A minibinder against the alpha subunit of isoquinoline 1-oxidoreductase

The target is the alpha subunit of isoquinoline 1-oxidoreductase, or possibly one domain of it: MTTLTINGKQHDLALPEDTPLLWALRDELGMTGTKFGCGMALCGACTVHLDGEAIRSCVTPMSAAAGKKITTIEAVGEDKVGLALQQAWQEHGVPQCGYCQAGQIMSATALLHKTPKPNDQQIREAMSGNICRCGTYTRIHAAIKQAATSINAKGAAK

Its site consists mostly of loops, with a short helical stretch. Against it we start from a 91-residue minibinder: GSSEEEEKLYRRVADRLREFFAEHPDDKELMKALIKELAEELGLPGLSDRQLNLIARSLIRDMPEYMRHADSEEIARHIIGQVKYVLKYMQ

Computed backbone of the complex, before any changes:
């Protein structure tokens, strides 16, 4: 029995402790916003937060996530940074196919929490592990910059 | 390996999935049969019924969205990757 705290709720799971977190989320809990992509931590489709850090749920066992706060795309909009990113995604017309967007937003949210004023290289490095098959990288980059600007304008002396 | 033989496999796998979703989009038992046949063609270990159920459920949920902008190679590599992943990580 492994207890996971996901989006502020506790879940007691009768699964082997080495079960990949991705499959506990999708198959056991029906939380399908987190996607299977490559299964090898190369594409980022499976990205979730573990205590605020972006991690690849496809290669993270449940035992490594126990006792930590897990946040998925289903709840990222409750966070001001996540909300700003979701709004910027929409304003820049980023969602084309939809499949990669959960992972992209989760990675970008973790970036902006860690680095509130990222330069272009910091954005590229943070997002380098997130593949977008619809080719929306330019729009994603612009949306991250807009969200950062929006968030920092609220905190700036103007 | 052989890009011509791989390309033929990829087209065949992708066409089977396209047909599935056009004609029988939620038929779990048909999807399990397709997965089992693919694994045999690739010489992979036999999948348990639990493993087949996991893969079939995942593909039925995700492949319509994934396939919207995917070519035959991408579709085939996605399903093959999920089969290998489940064999490796999901006993």
């Amino acid at each position: 029995m492994t207890t996971l705290t996901i989006n502020g709720k506790q879940h007691d799971l009768a699964l082997p402790e080495d079960t990949p977190l991705l499959w506990a989320l999708r198959d056991e809990l029906g939380m399908t916003g987190t996607k299977f992509g490559c299964g090898m931590a190369l594409c980022g489709a499976c990205t979730v937060h573990l205590d605020g850090e972006a991690i690849r749920s496809c290669v993270t066992p449940m035992s490594a996530a126990a006792g930590k706060k897990i946040t998925t795309i289903e709840a990222v909009g409750e966070d001001k940074v996540g909300l700003a990113l979701q709004q910027a995604w929409q304003e820049h017309g980023v969602p084309q196919c939809g499949y990669c967007q959960a992972g992209q937003i989760m990675s970008a949210t973790a970036l902006l929490h860690k680095t509130p004023k990222p330069n272009d290289q910091q954005i590229r490095e943070a997002m380098s592990g997130n593949i977008c098959r619809c080719g929306t990288y330019t729009r994603i980059h612009a949306a991250i910059k807009q969200a950062a600007t929006s968030i920092n304008a609220k905190g700036a002396a103007k | 390996g052989s890009s011509e033989e791989e390309e033929k496999l990829y087209r065949r796998v992708a066409d089977r999935l396209r047909e599935f979703f056009a004609e029988h989009p939620d038929d779990k038992e048909l999807m399990k049969a397709l997965i089992k046949e693919l694994a045999e063609e690739l010489g992979l270990p036999g999948l348990s019924d639990r493993q087949l159920n996991l893969i079939a459920r995942s593909l039925i949920r995700d492949m319509p969205e994934y396939m919207r902008h995917a070519d035959s190679e991408e579709i085939a590599r996605h399903i093959i990757g999920q089969v290998k992943y489940v064999l490796k990580y999901m006993q």

Binder helix 3 lays R57, D62 and E65 against the opposite charges of target D27, R26 and K35. Helix 4 covers target P20, W23 and F36, and its E74 pairs with target R133. All structures and mutational effects here are inferred from computer predictions, with nothing measured. Each variant is built on and compared with the best design so far, the reference.

Following S58I, E65M and E74Q, the complex shows impaired predicted binding. Binder S58 only grazes the target, but E65 and E74 form salt bridges with target K35 and R133, which neutral replacements cannot keep. Those lost charges are plausible culprits, although the variant has no reliable pose and the three effects cannot be separated.

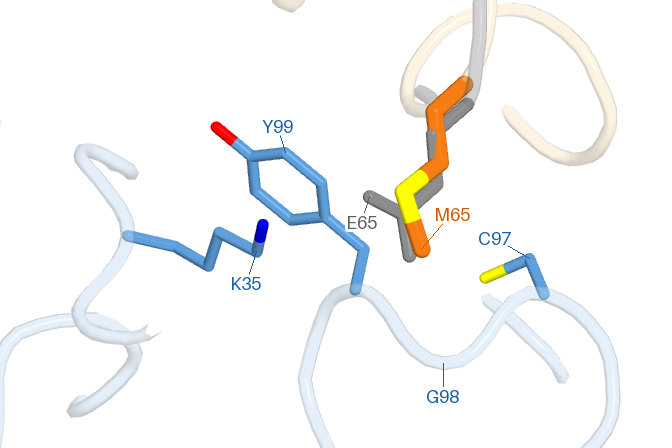
E65M beside target K35, C97, G98 and Y99, with the old side chain gray, the new one orange and target residues blue. Throughout, dashed lines are the polar contacts of just the one model drawn; only those that persist from model to model count as bonds in the text.

R61H has essentially no predicted effect on binding. The arginine, on helix 3, rests against target T32. Histidine keeps that contact and adds a hydrogen bond to it, while binder E65 loses its bond to the backbone of target Y99. The changes may offset each other, and the reference stays.

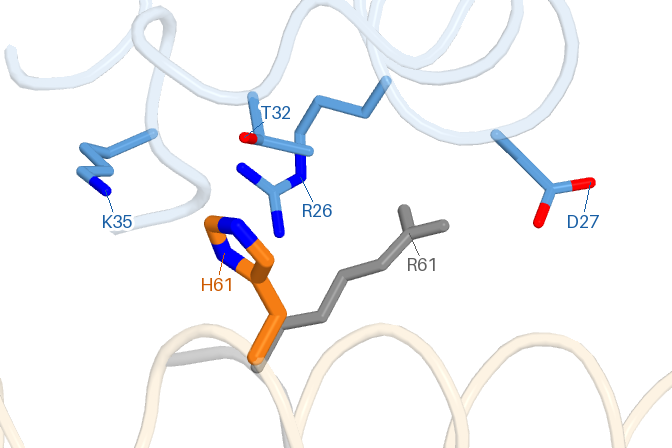
R61H with target R26, D27, T32 and K35.

If D62Y, E65A and Q82L are engineered into the binder, the target is expected to find it a looser partner. The two helix 3 mutations remove the acids that pair with target R26 and K35, while Q82L alters a helix 4 contact with target W23 and F36. No dependable pose emerges, so blaming the missing salt bridges remains a guess.

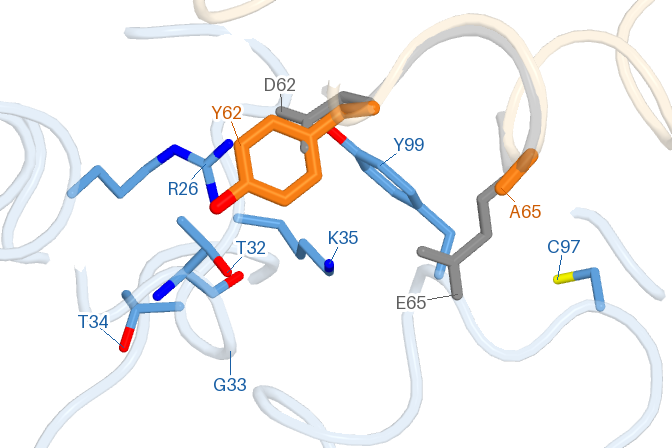
D62Y and E65A laid onto the reference pose, near target R26, K35 and Y99.

As far as predicted binding goes, Y85H is highly beneficial. This helix 4 tyrosine sits among target P20, W23, F36, G39 and C58 and hydrogen bonds to the C58 backbone. Histidine keeps that bond and most of the packing, and adds a hydrogen bond to W23. Its smaller ring may fit this partly polar niche more comfortably. Y85H is carried forward.

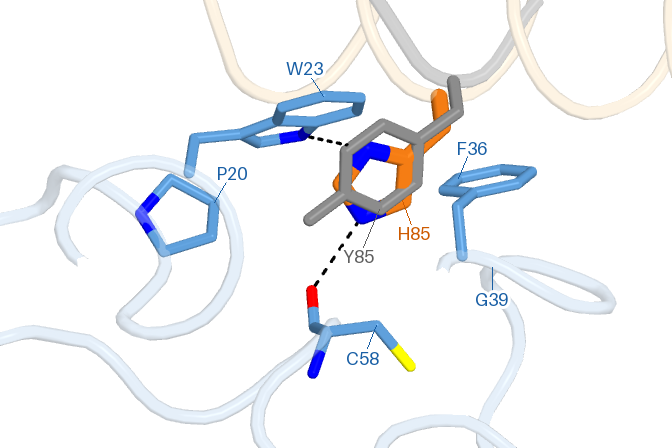
Y85H among target P20, W23, F36, G39 and C58.

With L54H, H78F and M90L, modelled binding is severely impaired. Binder H54 gains hydrogen bonds to target W23 and D27, but F78 keeps target F36 while losing Y99, and L90, in the terminal loop, no longer reaches target T19 or P20. Binder D62 also loses a salt bridge it makes to target K35 in the reference, while R61 approaches both D27 and the like-charged R26 of the target. The losses seem to outweigh the new bonds, with no single mutation clearly responsible.

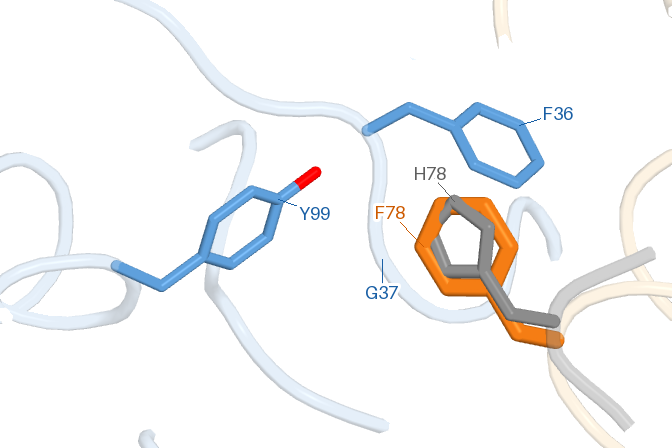
H78F with target F36, G37 and Y99.

S58F is computed to be unfavorable. The helix 3 serine now touches target W23, and phenylalanine extends that contact to R26 and F36, while binder H78 loses touch with target Y99. My reading is that the ring is too bulky here and disturbs its neighbors, despite covering more surface.

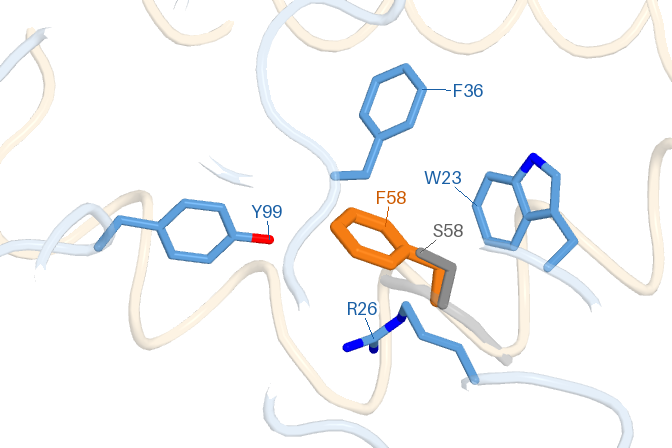
S58F with target W23, R26, F36 and Y99.

Put D62S into the binder and the prediction is a much looser partner. In the reference, this aspartate bridges both R26 and K35 of the target and lies against Y99. Serine is shorter and uncharged, and the variant cannot be placed with confidence, which suggests that the carboxylate anchors helix 3.

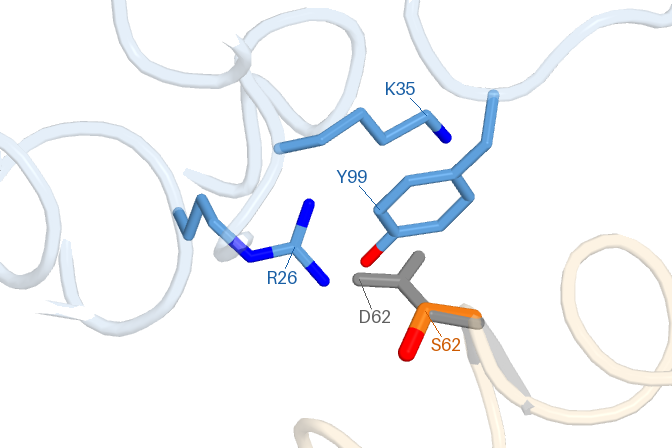
D62S laid onto the reference pose, with target R26, K35 and Y99.

For modelled binding, H69M is beneficial. The histidine, late in helix 3, touches target C134 and makes a backbone hydrogen bond with target R133. Methionine gives up that bond but lies against both C97 and C134. A flexible, nonpolar thioether plausibly suits these cysteines better than an imidazole does. H69M joins Y85H in the reference.

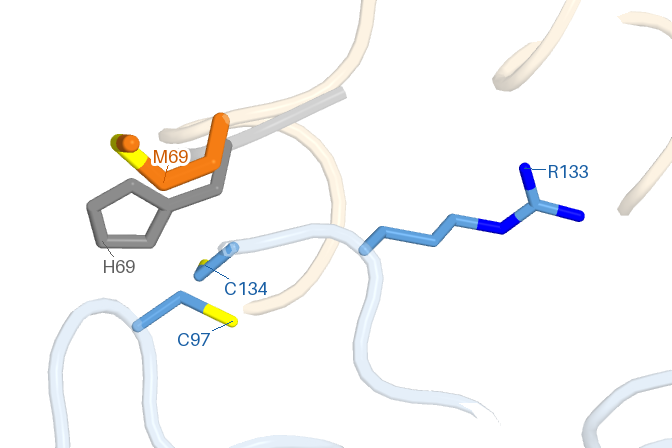
H69M with target C97, R133 and C134.

Following L54V, the complex shows weaker predicted binding. Leucine on helix 3 spans target W23 and D27, whereas the shorter valine reaches only W23. Binder M69, H78 and V86 also lose contacts with target C134, Y99 and W23, respectively, so leucine's reach may help seat the whole binder.

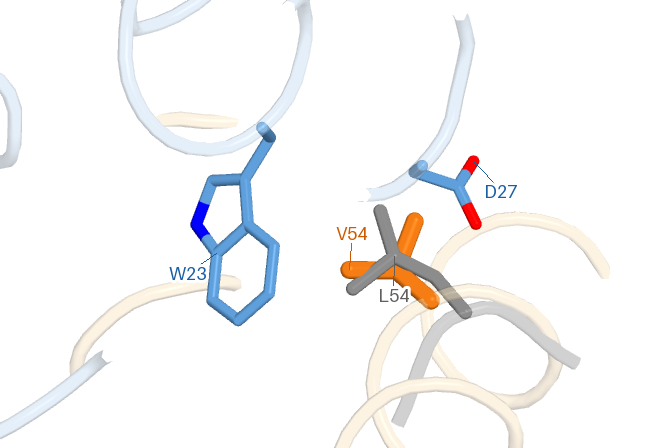
L54V with target W23 and D27.

The combination of R61G, H78Q and Y89M is predicted to be strongly unfavorable. The original side chains rest on separate parts of the target: R61 on T32, H78 on F36 and Y99, and Y89 on P20. Two rings are removed, and glycine may destabilize helix 3, but without a trustworthy pose the damage cannot be traced.

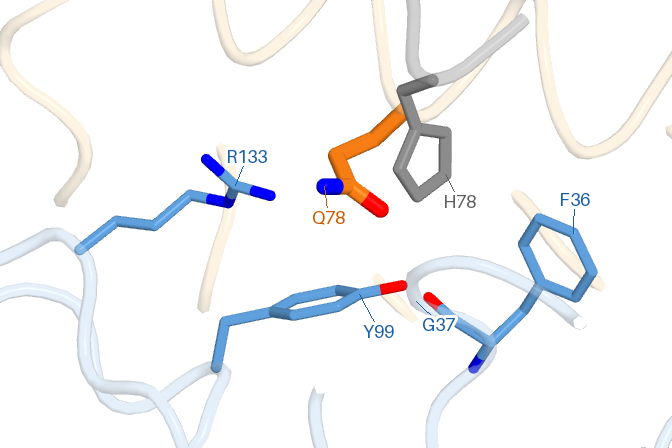
H78Q with target F36, G37, Y99 and R133.

If the binder carries D62Y alone, the target is expected to hold it far more loosely. Tyrosine puts a large neutral ring where aspartate pairs with target R26 and K35, and no convincing pose results. Since small serine also fares badly, the likeliest common cause is the missing negative charge.

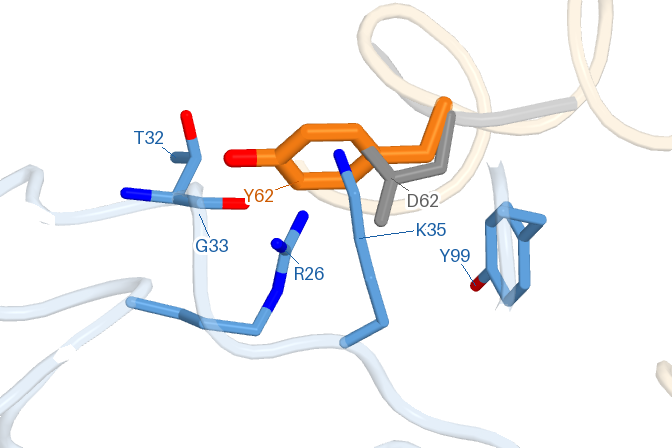
D62Y laid onto the reference pose, near target R26, T32, K35 and Y99.

As far as computed binding goes, S58K is very detrimental. Lysine keeps serine's contact with target W23 and gains a salt bridge to D27, but binder R57 loses its own bridge to that residue. Binder R61 leaves target T32 for D27, coming close to the positive R26, and binder D62 loses target K35. The added charge and length appear to scramble an existing network.

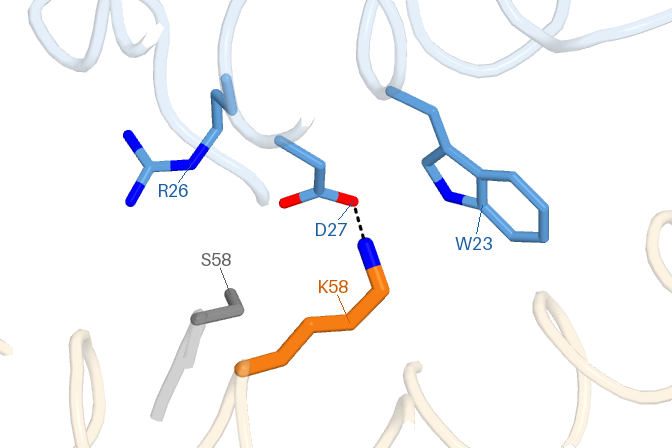
S58K with target W23, R26 and D27.

After E74N, predicted binding is impaired. The helix 4 glutamate lies along target R133 and forms a salt bridge with it. Asparagine, shorter and neutral, hardly reaches the arginine. That probably explains the loss, and it fits the earlier setback that included E74Q.

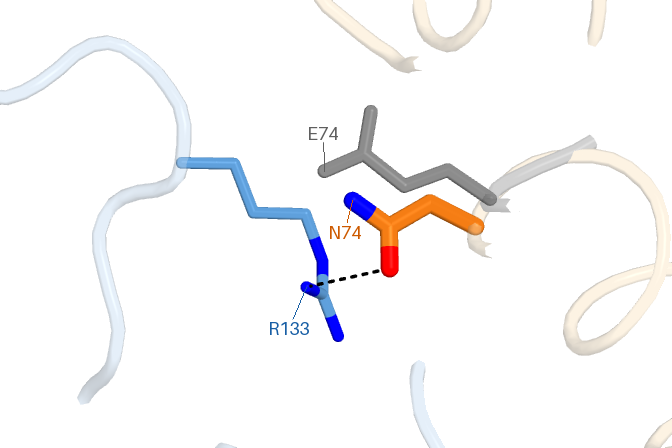
E74N beside target R133.

Together, R57K, G81A and Q82L are favorable in the prediction. Lysine keeps the salt bridge to target D27 and adds a hydrogen bond to its backbone. On helix 4, alanine meets target F36, which glycine only brushed, and leucine covers W23 and F36, where the reference's glutamine touched just F36. Binder S58 and R61 also gain hydrogen bonds to target R26 and T32. Better nonpolar cover of the aromatic patch is an attractive explanation, though no mutation is isolated. All three enter the reference, including Q82L, previously part of a losing variant.

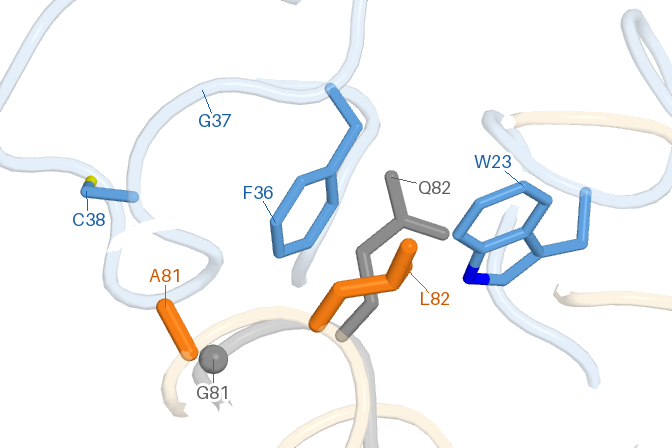
Q82L and G81A with target W23, F36, G37 and C38.

Engineering in Y66F, M69H and H85Y is predicted to make a much looser partner. Binder F66 still lies against target Y99 and R133, and H69 against both cysteines. Y85 hydrogen bonds to target W23 and the C58 backbone, but lacks the bond H85 now makes to the G39 backbone. Binder K57 and S58 lose hydrogen bonds too. These modest changes hardly explain so large a drop, but two earlier gains are being reversed, so Y66F cannot be judged separately.

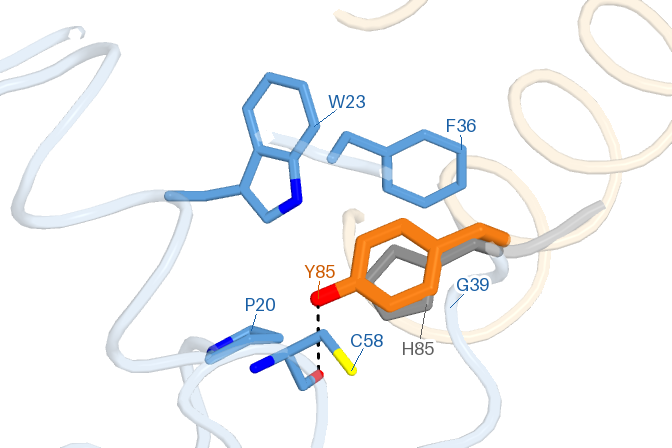
H85Y among target P20, W23, F36, G39 and C58.

In terms of predicted binding, H78Q on its own is highly detrimental. The histidine ring lies against target F36, whereas glutamine hydrogen bonds to the backbone of F36 and G37. Meanwhile binder K57, S58 and R68 lose hydrogen bonds to the target. The new polar bonds seem a poor substitute for ring packing, perhaps because they shift how the binder sits.

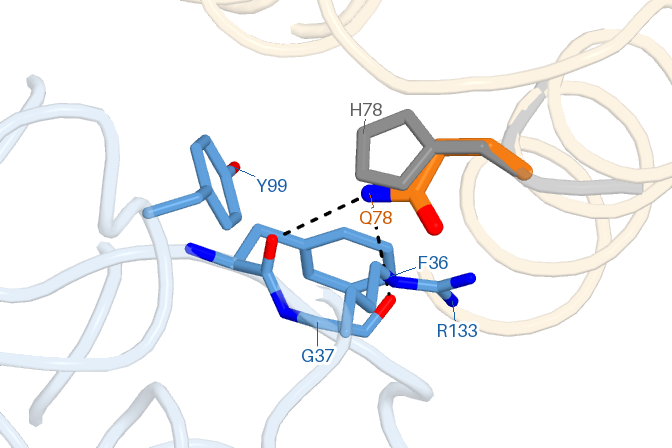
H78Q beside target F36, G37, Y99 and R133.

Following R61V, the complex shows about the same predicted binding. Valine still touches target T32, without arginine's hydrogen bond. Binder M69 gains target Q96, while E65 loses its K35 salt bridge and Y99 contact, and Y66 loses target R133. As with histidine, position 61 looks tolerant, and the E65 bridge may be dispensable. The reference keeps its arginine.

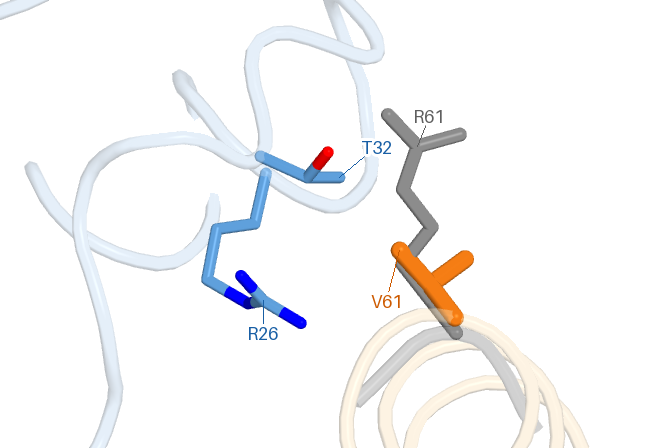
R61V with target R26 and T32.

The best design overall carries R57K, H69M, G81A, Q82L and Y85H, and is predicted to bind far better than the start, with a confidently modelled interface: GSSEEEEKLYRRVADRLREFFAEHPDDKELMKALIKELAEELGLPGLSDRQLNLIAKSLIRDMPEYMRMADSEEIARHIIALVKHVLKYMQ

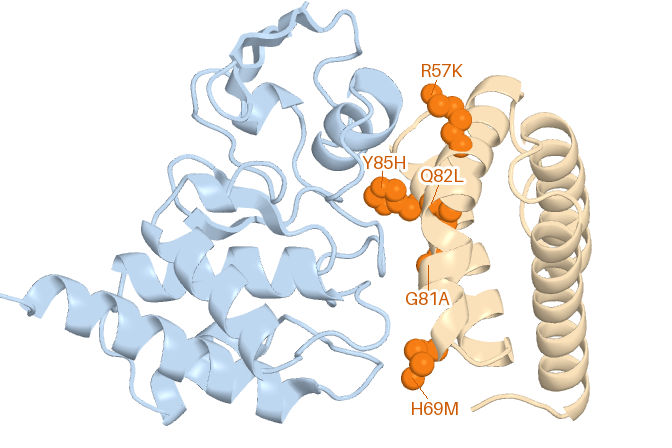
The final complex, with the target pale blue, the binder pale orange and side chains that differ from the start as orange spheres.

The predictions favor a binder that matches the target's charges and closely covers its aromatic patch. That means aspartate at binder position 62 for target R26 and K35, glutamate at 74 for target R133, and a basic residue at 57 for target D27. Around target W23 and F36, they favor histidines at 78 and 85 and leucine at 54, along with alanine at 81 and leucine at 82, which are supported only as a group with lysine at 57. Methionine at 69 suits target C97 and C134, while position 61 accepts arginine, histidine or valine.

They argue against neutralizing binder positions 62 or 74, shortening 54, replacing the ring at 78 with an amide, or putting a bulky or positive side chain in place of serine 58. On this surface, an extra hydrogen bond or salt bridge is not expected to help if it costs the contacts already around it.